# Tuning a nanobody against the flagellar chaperone FliS

The target is FliS, a flagellar export chaperone from Nocardioidaceae, and the binder is a 118-residue nanobody. Every structure and binding outcome described here is computed, not measured.

Target sequence: MIPNARNAYAANSIATASPGRLLVMLYDRLALDVRRAGVAQDAGDHDAARTQLLHAQEIVTELHSTLKVDLWEGGPALSGLYAYLTKRLIEANIGRDRAATAECQTIIDDLAGAWREALLTGAAGPNVPVVASA

Starting design: QVQLQESGGGLVQAGGSLRLSCAASGTISILSAMGWYRQAPGKEREFVATINRFGTTYYADSVKGRFTISRDNAKNTVYLQMNSLKPEDTAVYYCAVIGFVASSNNYWGQGTQVTVSS

In silico complex, binder last:
């Protein structure tokens, strides 16, 4: 199934990307959001941190809501990680908790690495979640 | 390399309880979940329950409300409390470490027999 383009001109790269590539792109943006939030927190700029953490929460919500948990053995494990990330991103924002931000960054980086490895080796299989454009 | 050792299986009357344990040795990815699957005679292995290291649980519909999975991260040990057991719960119960992406990250125990008599 070919992903639908939201705007033909603005979404050309997304419309031609494989589902696995779209997933990695979304994880890359999620990782960037959390990194920027950490930098903002270190600088005491909590408005900027909130902007990035809220966007990160939106990405995790999308990933979680589109996940087909029962489709493969990894589904429950991944669903649990998304639930935890949602909780910790909220705590990082509301509590201005730099340690929570760092924990989220570690989990997100590890997830992104695992997906890249699986896609590179062909091990991801038919269970890769399908995600609409970000 | 992960190695899993189940214990706690046995024979119990319907309505009774059993508690299964599974100790893991080796390094388990923070991204993996530990859990239980079961296989009854003549049937395919089916999912029972999982728990990740953050405490998030997931249960098969057939065991919700009767089974409780828990985890001791310090001991790398997962437990399955099985209450209100029914004859249809009779199976070999396998402990597993399940990766989220590829089955090559999955590890399985040898299994422990649970028999529920009427």

The starting design has no reliably modelled position on FliS. Each candidate mutates the incumbent, the best design so far, and is compared with it. Residues are numbered sequentially along each chain, not by an antibody scheme, and CDR1 to CDR3 are the nanobody's binding loops.

## 1. F54→M and I98→Y

F54 in CDR2 becomes a flexible methionine, and I98 in CDR3 a bulky tyrosine. Neither original residue has a known partner. Predicted binding is reduced, and with the pose still uncertain, no contact explains why.

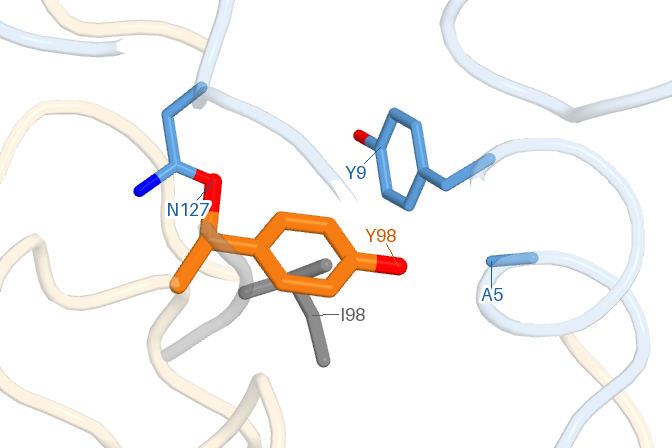
I98→Y near target A5, Y9 and N127, with the old binder laid onto the new pose (old side chain gray, new one orange, target residues blue). These views use one predicted model apiece and draw its polar contacts as dashes; some don't hold up in repeat predictions, and the text doesn't count them.

## 2. T56→H and Y58→F

In CDR2, position 56 gains a ring and position 58 loses a hydroxyl, both without established contacts. The pair is computed to be unfavorable, and the nanobody remains unplaced.

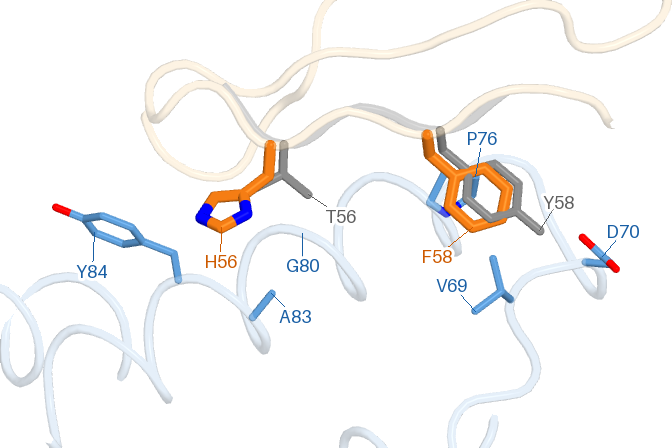
Y58→F and T56→H with target V69, P76, G80 and Y84.

## 3. I98→H and A102→Y

These CDR3 residues, whose partners are also unknown, both take polar aromatic side chains. Predicted affinity is lower. No dependable pose emerges, so the cause stays open.

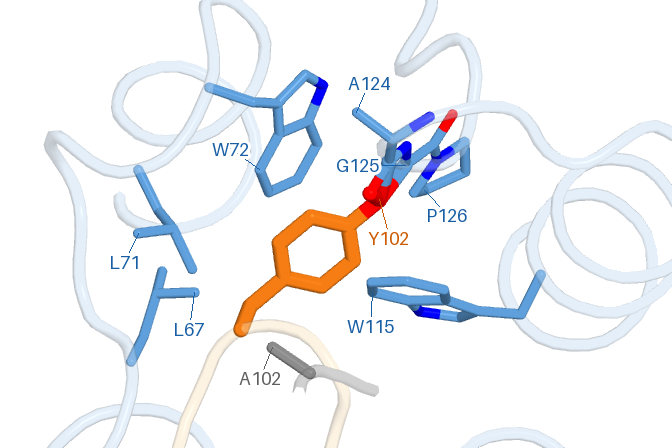
A102→Y near target W72, W115 and A124, with the old binder laid onto the new pose.

## 4. I98→L

Leucine keeps the size and hydrophobicity of the unplaced I98 but moves its branch point. Even so, predicted affinity decreases, again without a trustworthy interface to interpret.

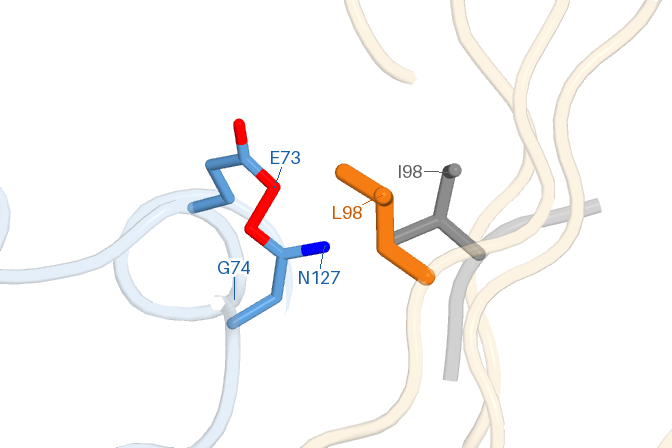
I98→L with target E73, G74 and N127.

## 5. V101→F

V101 in CDR3, with no assigned contacts, grows into a large aromatic residue. Predicted binding is reduced and the placement stays unresolved. The starting design remains the incumbent.

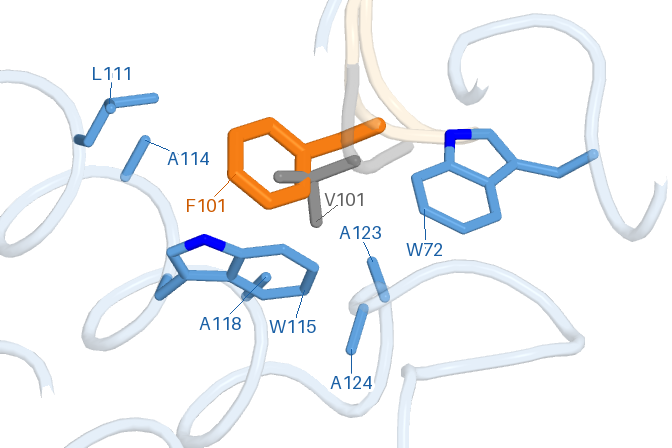
V101→F with target W72, L111, A114 and W115.

## 6. I30→R and A102→R

Long, positively charged arginines replace I30 in CDR1 and A102 in CDR3, neither of which has a defined partner. Predicted binding is improved, and both mutations are carried forward.

The nanobody now adopts a credible pose. Its R30 forms a salt bridge with target D110, while its R102 forms one with target E117, hydrogen-bonds to T121 and rests against A123. Pairing with these acidic helix residues probably helps position the loops, though the arginines' contributions cannot be separated.

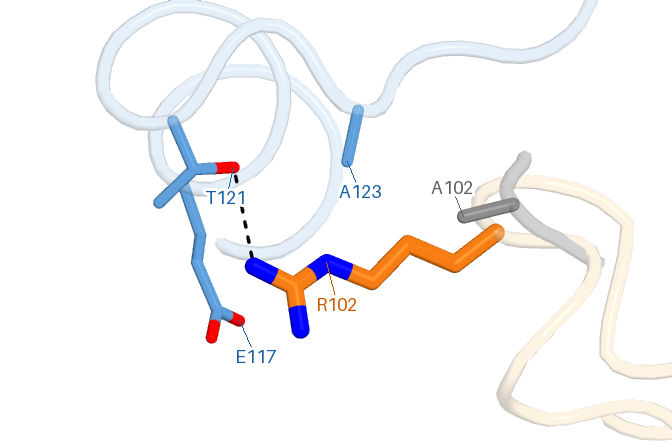
A102→R with target E117, T121 and A123.

## 7. Y58→F

Binder Y58 lies against target V69 and P76, and this mutation removes only its hydroxyl. Predicted binding is essentially unchanged, so the incumbent stays. F58 keeps those contacts and adds target S79, suggesting that the hydroxyl contributes little.

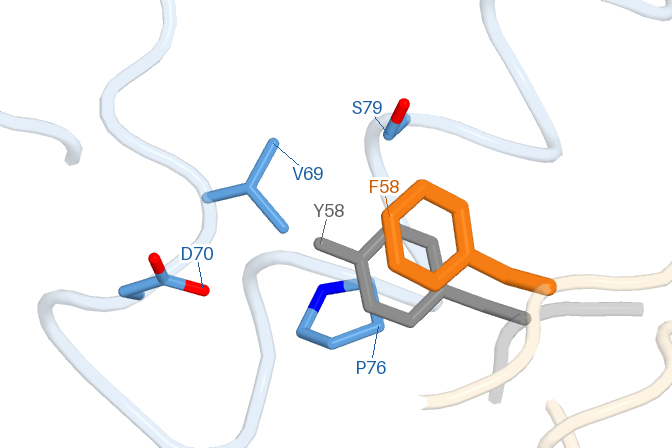
Y58→F with target V69, D70, P76 and S79.

## 8. F100→H and R102→H

Two CDR3 residues become histidine. F100 nestles among target G74, A77, L78, L81 and L111, with a backbone hydrogen bond to W72, while R102 engages target E117, T121 and A123.

The change is predicted to destabilize the complex, and the pose becomes uncertain. Histidine is more polar than phenylalanine, and shorter than arginine and usually uncharged, so either mutation could be responsible.

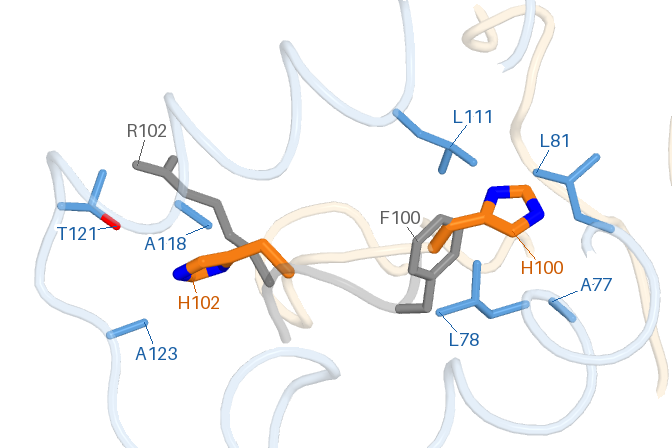
F100→H and R102→H with target L78, L81, L111, T121 and A123.

## 9. R30→Y

Binder R30, salt-bridged to target D110, gives way to a neutral aromatic residue. Predicted affinity increases, and Y30 joins the incumbent.

Tyrosine both hydrogen-bonds to D110 and presses against it. A positive charge is evidently unnecessary here; a ring that supplies contact surface along with a hydrogen-bond donor seems to serve better.

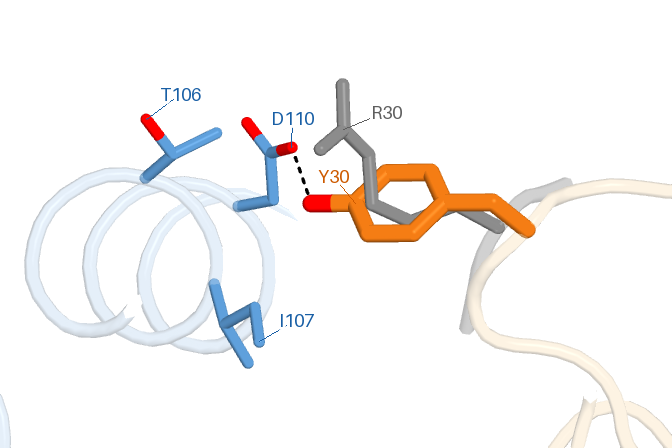
R30→Y with target T106, I107 and D110.

## 10. L31→D and V101→T

Binder L31, which touches target L81 and D110, becomes acidic. V101, which touches target A114 and W115, exchanges a methyl group for a hydroxyl.

Predicted affinity is much lower, and no reliable pose survives. Aspartate may be repelled by D110, and threonine may suit its nonpolar neighbors poorly, but this pair cannot distinguish those explanations.

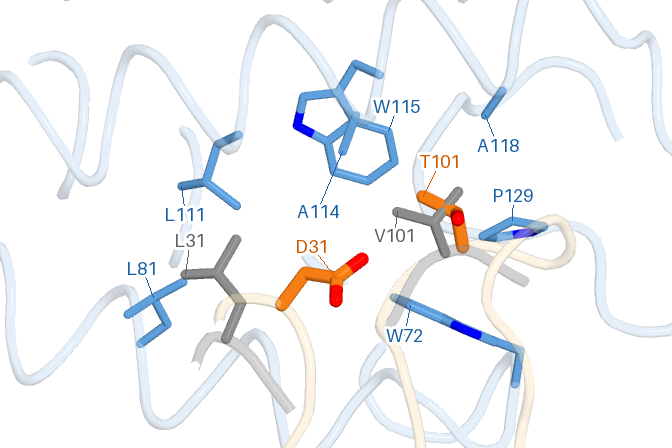
V101→T and L31→D with target L81, L111, A114 and W115.

## 11. T50→E and F54→A

In CDR2, T50 contacts target P76, and F54 covers target L81, Y84 and I107. One gains a negative charge and the other loses its ring.

Predicted binding is sharply reduced, leaving the nanobody without a clear placement. Alanine probably uncovers a hydrophobic patch, while glutamate may bury a charge beside the proline.

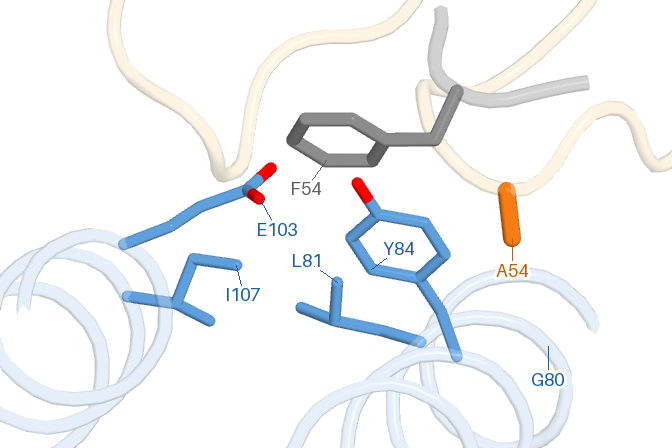
F54→A with target L81, Y84, E103 and I107.

## 12. Y30→S and N106→A

Both side chains shrink. Binder Y30 leans on and hydrogen-bonds to target D110, and N106 in CDR3 hydrogen-bonds to target E73.

The combination is computed to be strongly unfavorable, and the pose is no longer dependable. Serine is probably too short to stand in for tyrosine, and alanine's side chain cannot hydrogen-bond. Either loss could matter.

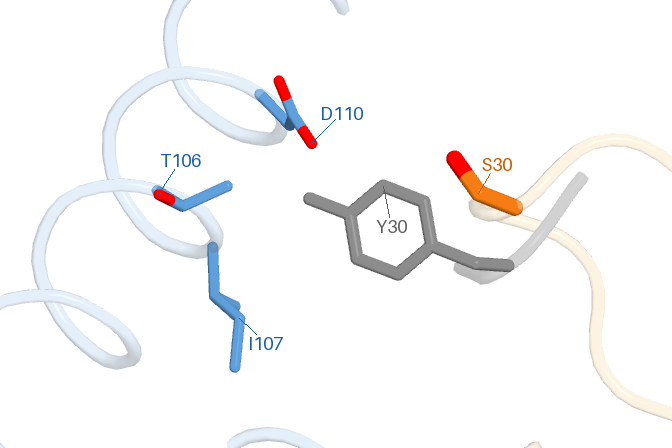
Y30→S with target T106, I107 and D110.

## 13. F100→Y

A hydroxyl is added to binder F100, which in the incumbent contacts target G74, L78, L81, L111 and W115. The mutation is predicted to stabilize the complex and is kept.

Y100 sits against target A77, L78, L81 and L111, and framework Y37 now reaches target E73. Meanwhile, binder Y30 loses its hydrogen bond to target D110, and binder L31 and A33 lose contact with target L81 and A77, respectively. The new hydroxyl has no identified partner, so the contacts do not readily explain the gain.

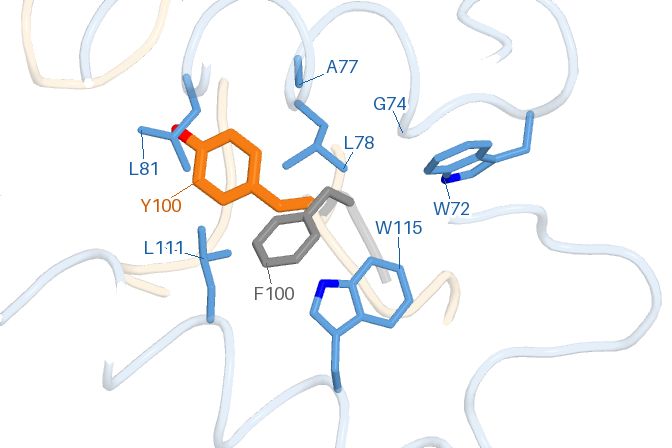
F100→Y with target A77, L78, L81, L111 and W115.

## 14. F54→Y and Y58→I

Binder F54, lying on target L81, Y84 and I107, gains a hydroxyl. Y58, against target V69, P76 and S79, becomes a smaller aliphatic residue. Predicted affinity is much higher, and this candidate becomes the incumbent.

Y54 keeps the same partners, whereas I58 contacts target G80 instead. Binder N106 regains its hydrogen bond to target E73 as Y37 stops packing there. Isoleucine may fit more closely over the helix where glycine leaves room, but neither mutation can be credited alone.

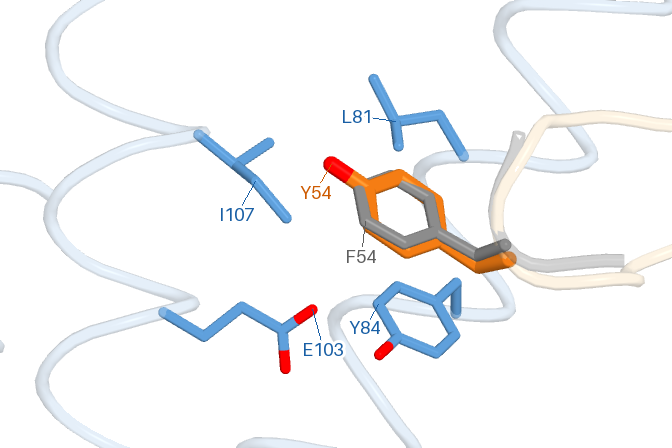
F54→Y with target L81, Y84, E103 and I107.

## 15. Y30→E and Y100→R

Charged residues replace two binder tyrosines. In the incumbent, Y30 again hydrogen-bonds to target D110 as well as resting on it, and Y100 contacts target A77, L78, L81 and L111.

Predicted affinity decreases steeply, and the placement becomes unreliable. Plausibly, glutamate repels D110, arginine is costly to bury among leucines, or both.

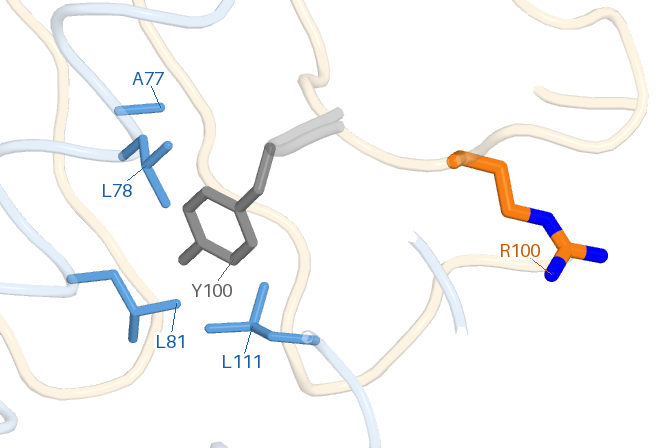
Y100→R with target A77, L78, L81 and L111, with the variant laid onto the earlier design's pose.

## 16. Y100→F

Binder Y100, set against target A77 and the three leucines, reverts to phenylalanine. Predicted binding is greatly reduced.

F100 nevertheless keeps those partners and adds target G74. Binder A33 and I98 also reach target A77, and I58 reaches target S79. More contacts need not mean a better design. They leave this loss unexplained, although the preference for tyrosine agrees with candidate 13.

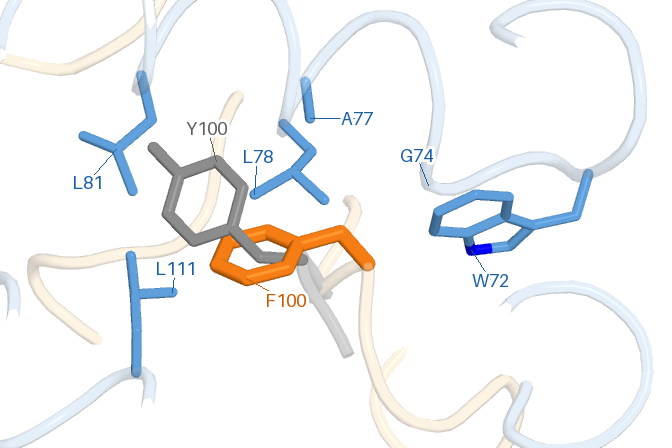
Y100→F with target G74, A77, L78, L81 and L111.

## 17. Y100→N and V101→T

Smaller or more polar side chains replace Y100, on the target's leucine patch, and V101, on target A114 and W115. Together they are predicted to destabilize the complex severely.

N100 retains only target L78 and L111, while T101 keeps valine's partners. Binder A33 and I58 pick up contacts, but I98 and N106 both let go of target E73. Poorer coverage of the hydrophobic surface is a likely cause, though the mutations' effects are not separated.

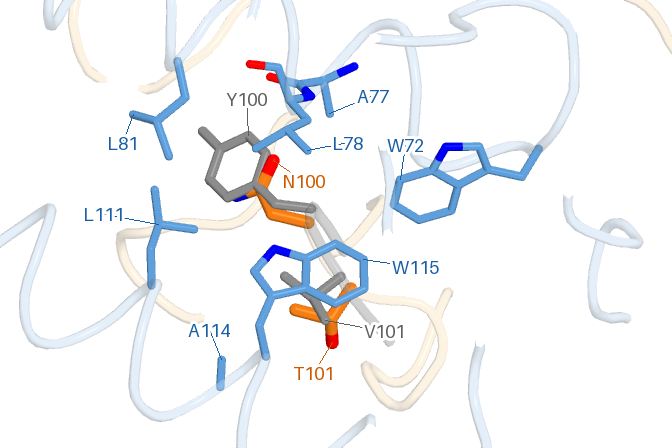
Y100→N and V101→T with target L78, L81, L111, A114 and W115.

## The best design

Candidate 14 is the best overall, with far higher predicted affinity than the start and a confidently modelled interface. It carries I30→Y, F54→Y, Y58→I, F100→Y and A102→R.

Final sequence: QVQLQESGGGLVQAGGSLRLSCAASGTISYLSAMGWYRQAPGKEREFVATINRYGTTIYADSVKGRFTISRDNAKNTVYLQMNSLKPEDTAVYYCAVIGYVRSSNNYWGQGTQVTVSS

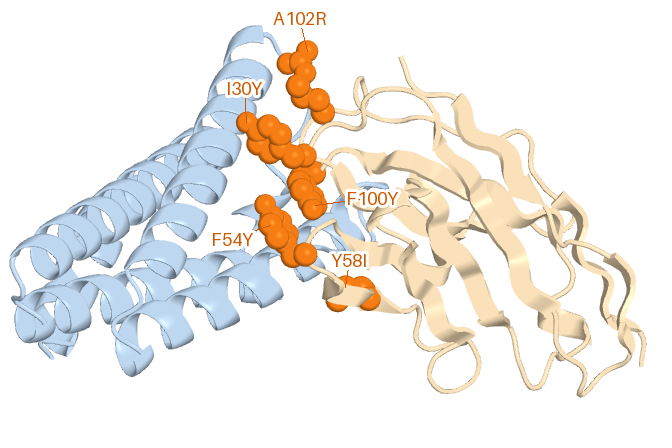
The final complex, with the target pale blue, the binder pale orange and side chains that differ from the start as orange spheres.

## What FliS wants from a binder

The predictions favor a binder that covers a hydrophobic, helical surface with aromatic rings. Binder Y100 occupies target A77, L78, L81 and L111, where tyrosine outperforms phenylalanine in both direct comparisons. Y54 covers target L81, Y84 and I107, and V101 meets target A114 and W115. Binder I58, introduced together with Y54, joins T56 over target G80, while F47 and T50 contact target P76.

Around this core, the predictions favor partners for the target's acidic residues: tyrosine at binder position 30 for D110, arginine at 102 for E117, and asparagine at 106 for E73. Binder Y37, I98 and W108 also gather around E73.

They disfavor acidic residues at binder positions 30, 31 and 50, small replacements at 30, 54 and 106, histidine at 102, threonine at 101, and histidine, arginine or asparagine at 100. These were all tested in pairs, so each individual warning is provisional.